Target: STAS/SEC14 domain-containing protein from Maricaulis: MPVILEAGSPASLLLVRFSGTLAPDGAAEDLARISEESAGYSALLADWREAEIALSTIEFMSLTDDWFRMPAARLKAAHIFHAERHKDQAMLFQTKGFLVGGQFRVFSEYGEARSWLDAWTGPRA

Starting nanobody (VHH), numbered sequentially along the chain: QVQLQESGGGLVQAGGSLRLSCAVSGIKVKDNFMYWYRQAPGKQRELVAIITTSGTPDYADSAKGRFTISRDNTKNTVYLQMDNLKPEDTAVYYCNAENGVNLYWGQGTQVTVSS

All structures and binding outcomes here are computed predictions, not assay results.

## Trial 1

Would F33→W in the binder's CDR1 mature affinity?

Prediction: No, it erodes affinity severely. F33 rests against target D88, M91 and L92, whereas the tryptophan variant cannot be placed reliably. The larger ring may not fit. The starting sequence remains the working design.

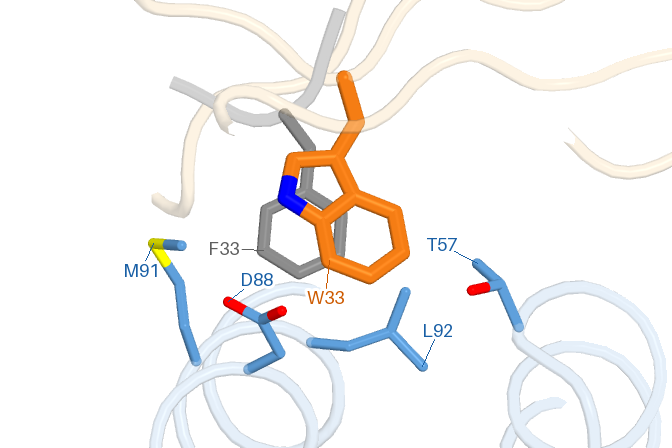
F33→W near target D88, M91 and L92, with the old side chain gray, the new one orange and target residues blue. These views use one predicted model apiece and draw its polar contacts as dashes; only those that persist from model to model count as bonds in the text.

## Trial 2

With T53→N and D58→I in CDR2 and E98→G in CDR3, does the binder hold the target better or worse?

Prediction: Much worse, with no dependable pose. Binder T53 hydrogen-bonds to target D88, and E98 forms a salt bridge with target K96. Binder D58 hydrogen-bonds to target S56 and the backbone of T57 and I58, which an isoleucine side chain cannot do. Any of these changes could be responsible.

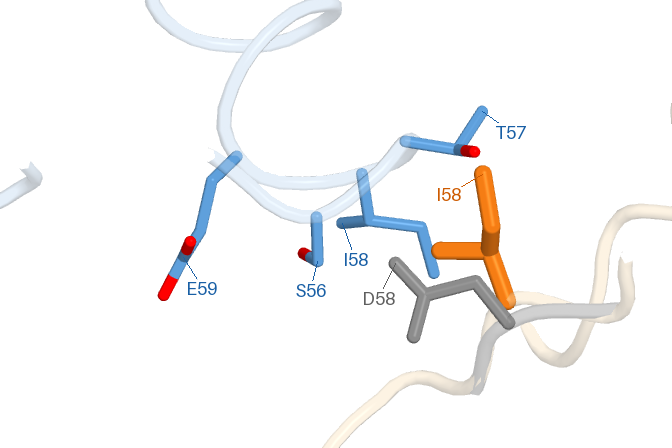
D58→I near target S56, T57 and I58, with the variant laid onto the earlier pose.

## Trial 3

What do F33→H in CDR1, with T52→L and T56→A in CDR2, do to binding?

Prediction: They impair it. H33 keeps phenylalanine's contacts and adds a hydrogen bond to the target D88 backbone. L52 still meets target T57 and D88 but lacks threonine's hydrogen bond to D88, and A56 gives up a marginal contact. Binder E98 also loses its salt bridge. The individual effects cannot be separated.

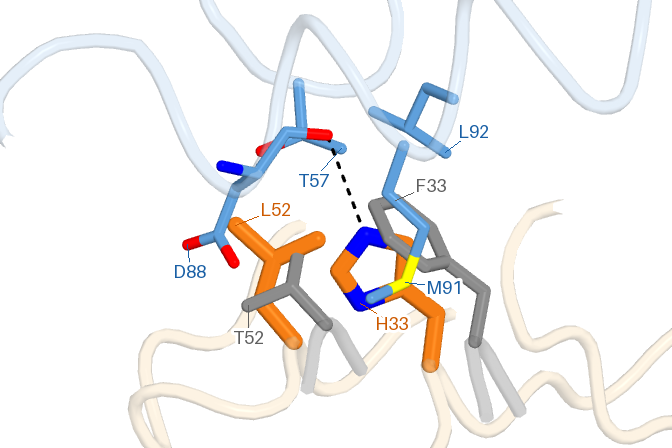
F33→H and T52→L near target T57, D88, M91 and L92.

## Trial 4

Does binding rise after V29→I and N32→Y in CDR1, together with T52→L?

Prediction: No, it falls sharply, and the pose becomes uncertain. Neither V29 nor N32 holds a steady target contact, while leucine removes the hydroxyl that T52 offers target D88. The contacts do not explain so large a drop.

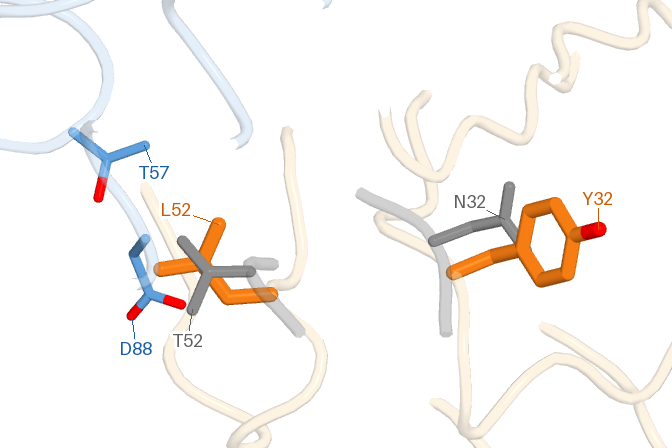
T52→L and N32→Y, with target T57 and D88.

## Trial 5

How do N32→Y, E98→G and the CDR3 substitution G100→F affect affinity?

Prediction: Affinity decreases. Y32 makes no lasting contact, and G98 cannot pair with target K96. F100 trades glycine's backbone hydrogen bond to target T95 for packing against A90, M91 and Q94. Binder T52 and S54 lose their hydrogen bonds to target D88, so the new packing may not repay the polar losses.

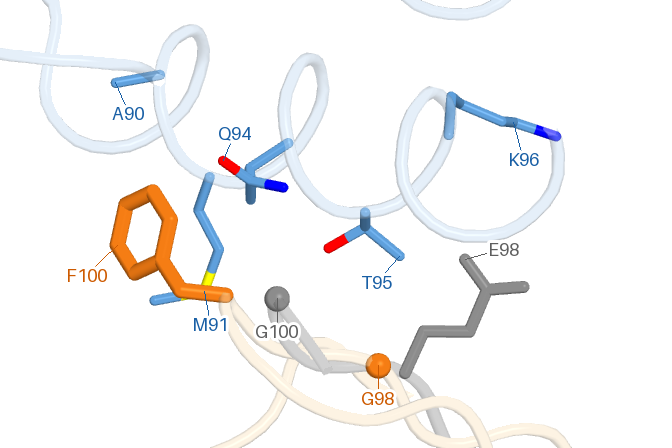
G100→F and E98→G near target M91, Q94, T95 and K96.

## Trial 6

What does F33→H, combined with N102→G and L103→A in CDR3, mean for target engagement?

Prediction: Probably stronger engagement. H33 retains contact with target D88, M91 and L92 and hydrogen-bonds to the D88 backbone, plausibly suiting a patch that is both polar and hydrophobic. G102 grazes target T95 and F98, where asparagine had no steady contact, and A103 still reaches target L99. No substitution can be credited alone, and all three enter the working design.

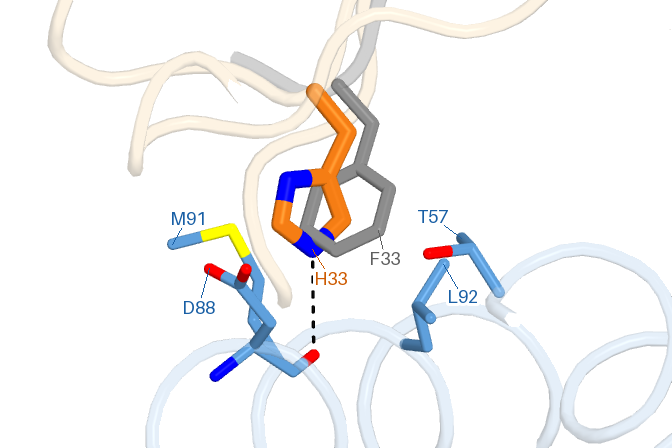
F33→H near target D88, M91 and L92.

## Trial 7

Would T52→K and Y59→V in CDR2, with E98→Y, mature affinity?

Prediction: No, they erode it heavily, leaving no trustworthy pose. Binder Y59 only brushes target I58, but the other substitutions remove the groups that bond to target D88 and K96. Lysine could in principle pair with D88, though it may be too long here.

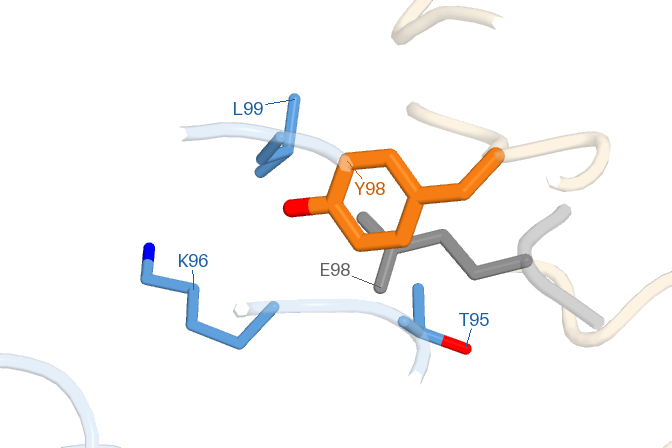
E98→Y near target T95, K96 and L99.

## Trial 8

Does E98→G alone bind better or worse than the working design?

Prediction: Worse; binding drops. Glutamate lies against target T95 and forms the salt bridge with K96, while glycine only skims T95. This isolated change suggests that an acidic side chain is useful opposite the target's lysine.

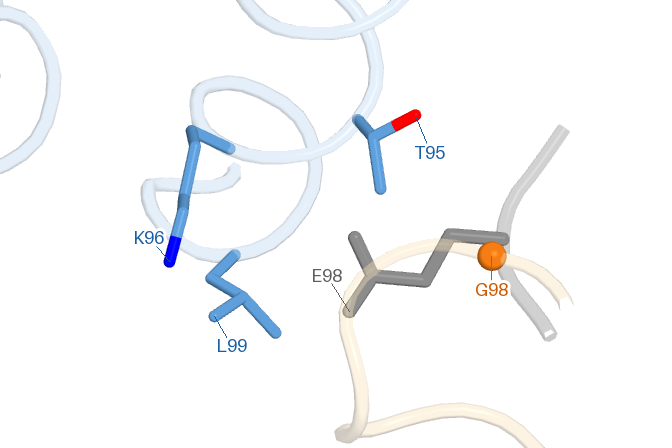
E98→G near target T95, K96 and L99.

## Trial 9

What does G100→F alone do to binding?

Prediction: It impairs binding. Glycine's backbone hydrogen bonds to target Q94 and T95 give way to packing against Q94 only. Binder H33 and T53 also lose their hydrogen bonds to target D88. The rigid ring may disturb the neighbouring loops.

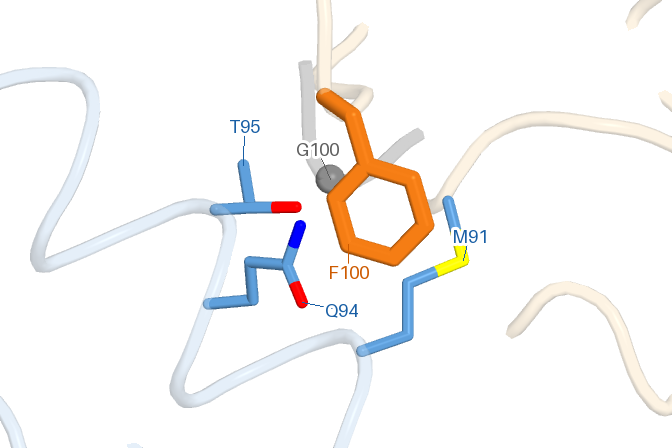
G100→F near target M91, Q94 and T95.

## Trial 10

Does binding rise after G100→M?

Prediction: Yes, it rises. Methionine also gives up the backbone hydrogen bonds, but it lies along target Q94, T95 and F98. Its flexible hydrophobic chain probably follows this helix better than a phenylalanine ring does. Binder H33 exchanges its contact with target D88 for T95, and binder T56 gains a hydrogen bond to D88. M100 joins the working design.

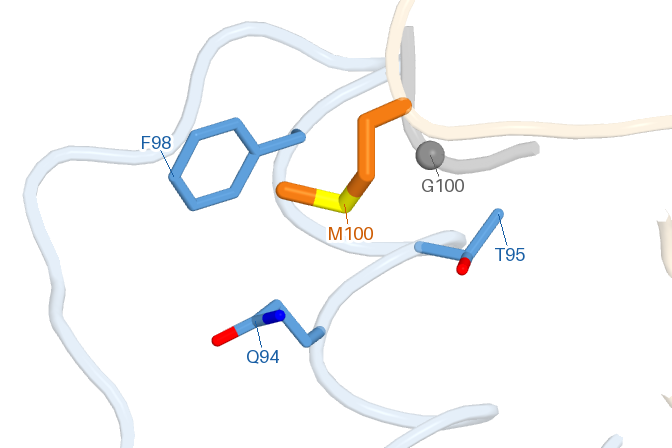
G100→M near target Q94, T95 and F98, with the old binder laid onto the new pose.

## Trial 11

How does D58→Y affect affinity?

Prediction: Affinity decreases steeply, and no convincing pose emerges. Aspartate bonds to target S56 and the backbone of T57 and I58 at the start of a helix, where exposed backbone NH groups typically welcome a carboxylate. A bulky, neutral tyrosine probably cannot fill that role.

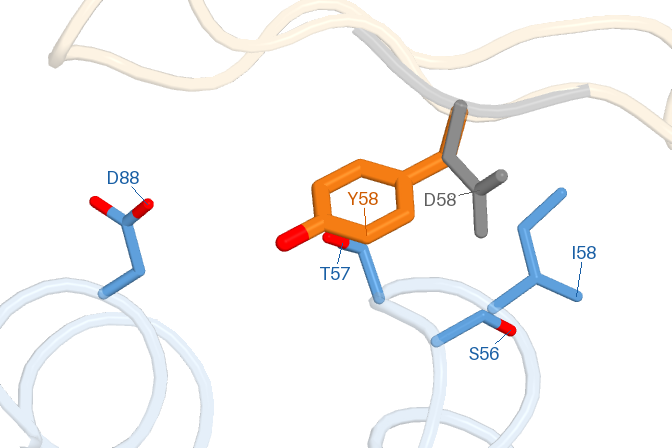
D58→Y near target S56, T57 and I58, with the variant laid onto the earlier pose.

## Trial 12

What is the consequence of D58→E for engagement?

Prediction: Probably much weaker engagement. Glutamate keeps the charge and still hydrogen-bonds to target S56 and the T57 and I58 backbone, so its own contacts do not explain the drop. Elsewhere, binder T52 replaces T56 in bonding to target D88, and M100 loses target T95. The extra methylene may push the partners out of register.

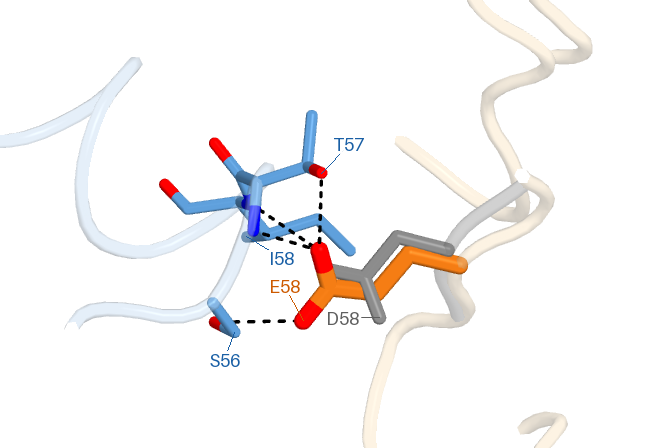
D58→E near target S56, T57 and I58.

## Trial 13

Would T52→R count as an affinity-maturing substitution?

Prediction: No, it erodes affinity greatly, and the complex cannot be modelled with confidence. T52 now sits only lightly against target T57 and D88. Although its charge complements D88, arginine may be too large for the space.

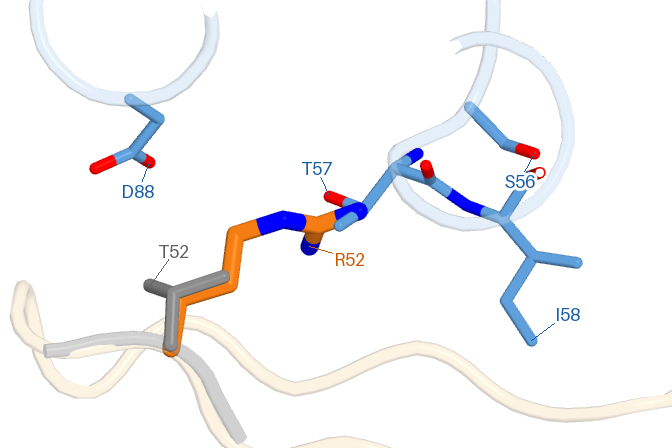
T52→R near target T57 and D88, with the variant laid onto the earlier pose.

## Trial 14

Does a variant with H33→K, D58→N and M100→L bind better or worse?

Prediction: Far worse, without a reliable pose. Lysine replaces the ring that contacts target M91 and L92 and hydrogen-bonds to T95. Asparagine removes the charge facing target S56, T57 and I58, and leucine puts a branched chain where methionine meets target F98. The blame cannot be assigned to any one.

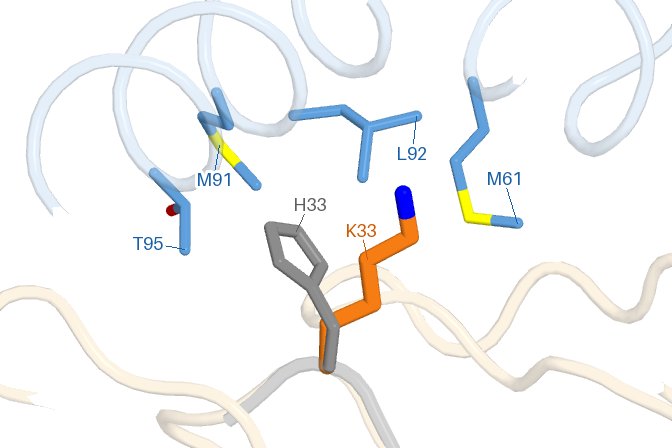
H33→K near target M91, L92 and T95, with the variant laid onto the earlier pose.

## Trial 15

What do S54→P in CDR2, with M100→Y and G102→N in CDR3, do to binding?

Prediction: They impair it badly, and the pose is unresolved. Proline cannot supply serine's hydrogen bond to target D88, and tyrosine brings a rigid ring back to binder position 100. G102 has only a faint contact with target L99, so the first two are likelier causes, though neither is isolated here.

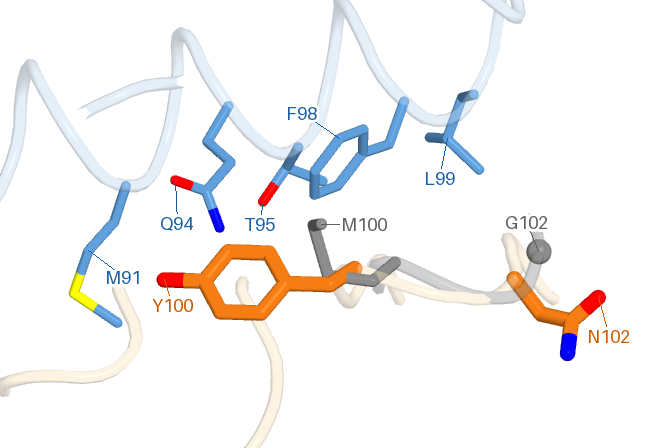
M100→Y and G102→N near target Q94, T95, F98 and L99.

## Trial 16

Does binding rise after I50→P in CDR2 and E98→R?

Prediction: No, it falls. P50 keeps isoleucine's contacts with target T57 and I58, though proline may strain the strand. R98 touches target T95 but loses the K96 salt bridge and the L99 contact, and its positive charge may repel K96. Binder H33 and M100 also lose their packing against T95.

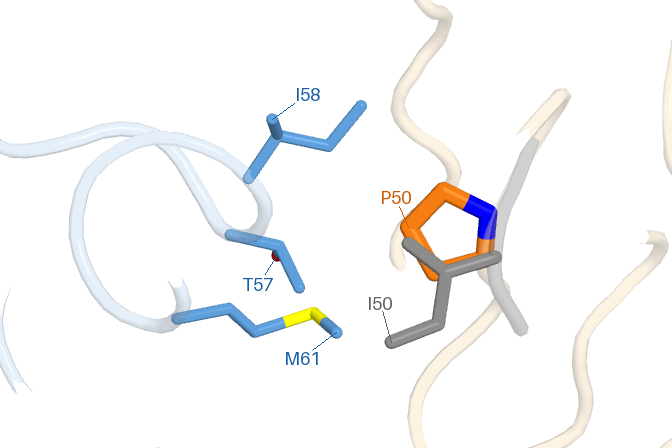
I50→P near target T57, I58 and M61.

## Trial 17

How do V29→I and T52→L affect affinity?

Prediction: Affinity increases. I29, like valine, has no steady target contact, while L52 turns threonine's light touch into packing against target T57 and D88. Leucine appeared in poorer variants earlier, but with other substitutions and when T52 still hydrogen-bonded to D88. With binder S54 and T56 now making those bonds, filling the space may matter more. An indirect contribution from I29 remains possible, and both enter the working design.

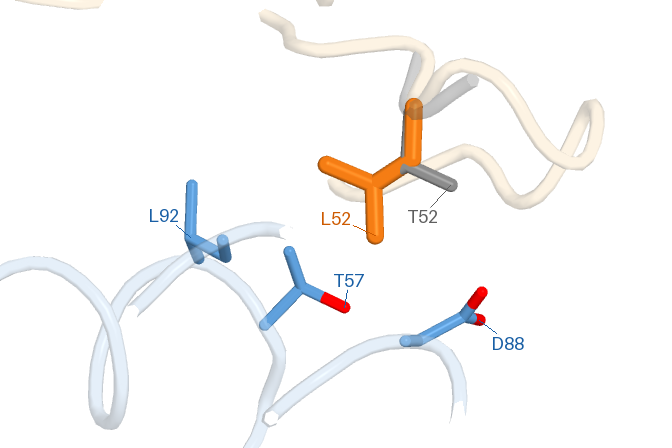
T52→L near target T57, D88 and L92.

## Trial 18

What do E98→G and V101→E in CDR3 mean for engagement?

Prediction: Probably no change in engagement. G98 loses the salt bridge to target K96, and E101 brushes target F98 where valine brushed L99. The pose shifts: binder H33 swaps target T95 for D88, and binder Y35 gains target L92. These contacts may offset the loss, but the working design stays as it is.

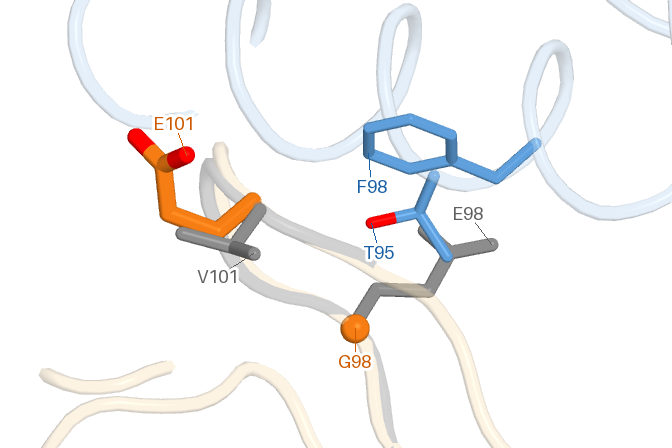
E98→G and V101→E near target T95 and F98, with the old binder laid onto the new pose.

## Trial 19

Would H33→F with E98→G mature affinity?

Prediction: No, the pair erodes it. F33 contacts target D88, M91 and L92 but cannot make histidine's hydrogen bond to T95, and G98 again forfeits the salt bridge. The pose shifts, and binder L52 loses target T57 and D88. New packing by binder Y35 and L47 apparently does not compensate.

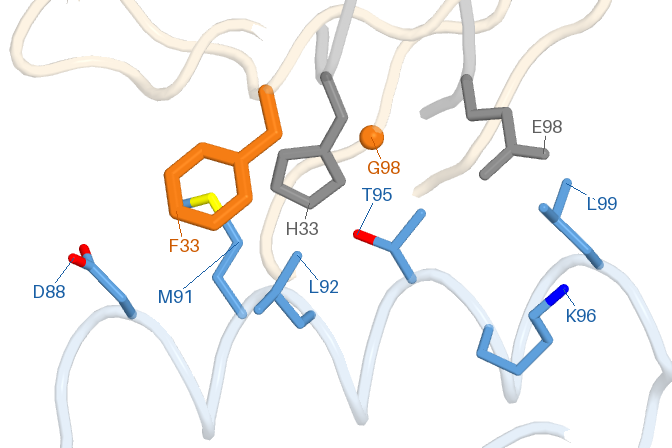
H33→F and E98→G near target M91, L92, T95 and K96.

## The overall design

The best design, from trial 17, carries V29→I, F33→H, T52→L, G100→M, N102→G and L103→A. It has a confidently modelled interface and is predicted to bind far better than the start.

Final sequence: QVQLQESGGGLVQAGGSLRLSCAVSGIKIKDNHMYWYRQAPGKQRELVAIILTSGTPDYADSAKGRFTISRDNTKNTVYLQMDNLKPEDTAVYYCNAENMVGAYWGQGTQVTVSS

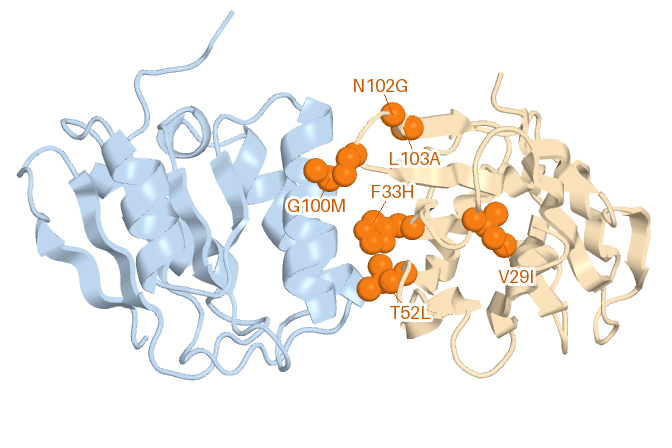
The final complex, with the target pale blue, the binder pale orange and the side chains that differ from the start as orange spheres.

## What the predictions favor

At target S56, T57 and I58, the predictions favor a short carboxylate: binder D58, for which even glutamate is a poor substitute. Nearby, binder Y35, L47 and I50 supply hydrophobic packing against target T57, I58 and M61. Target D88 is served by small hydroxyl side chains at binder 54 and 56, alongside leucine at 52 in the final context.

Along the target helix from M91 to L99, the favored set is a compact polar ring at binder 33, an acid at 98 facing K96, and flexible methionine at 100 reaching F98. The support for H33 and L52 comes only from combined substitutions.

The predictions argue against tryptophan at binder 33, long basic side chains at 52, replacing D58 and aromatic rings at 100. Removing the acid at 98 generally goes with weaker predicted binding, except when paired with V101→E.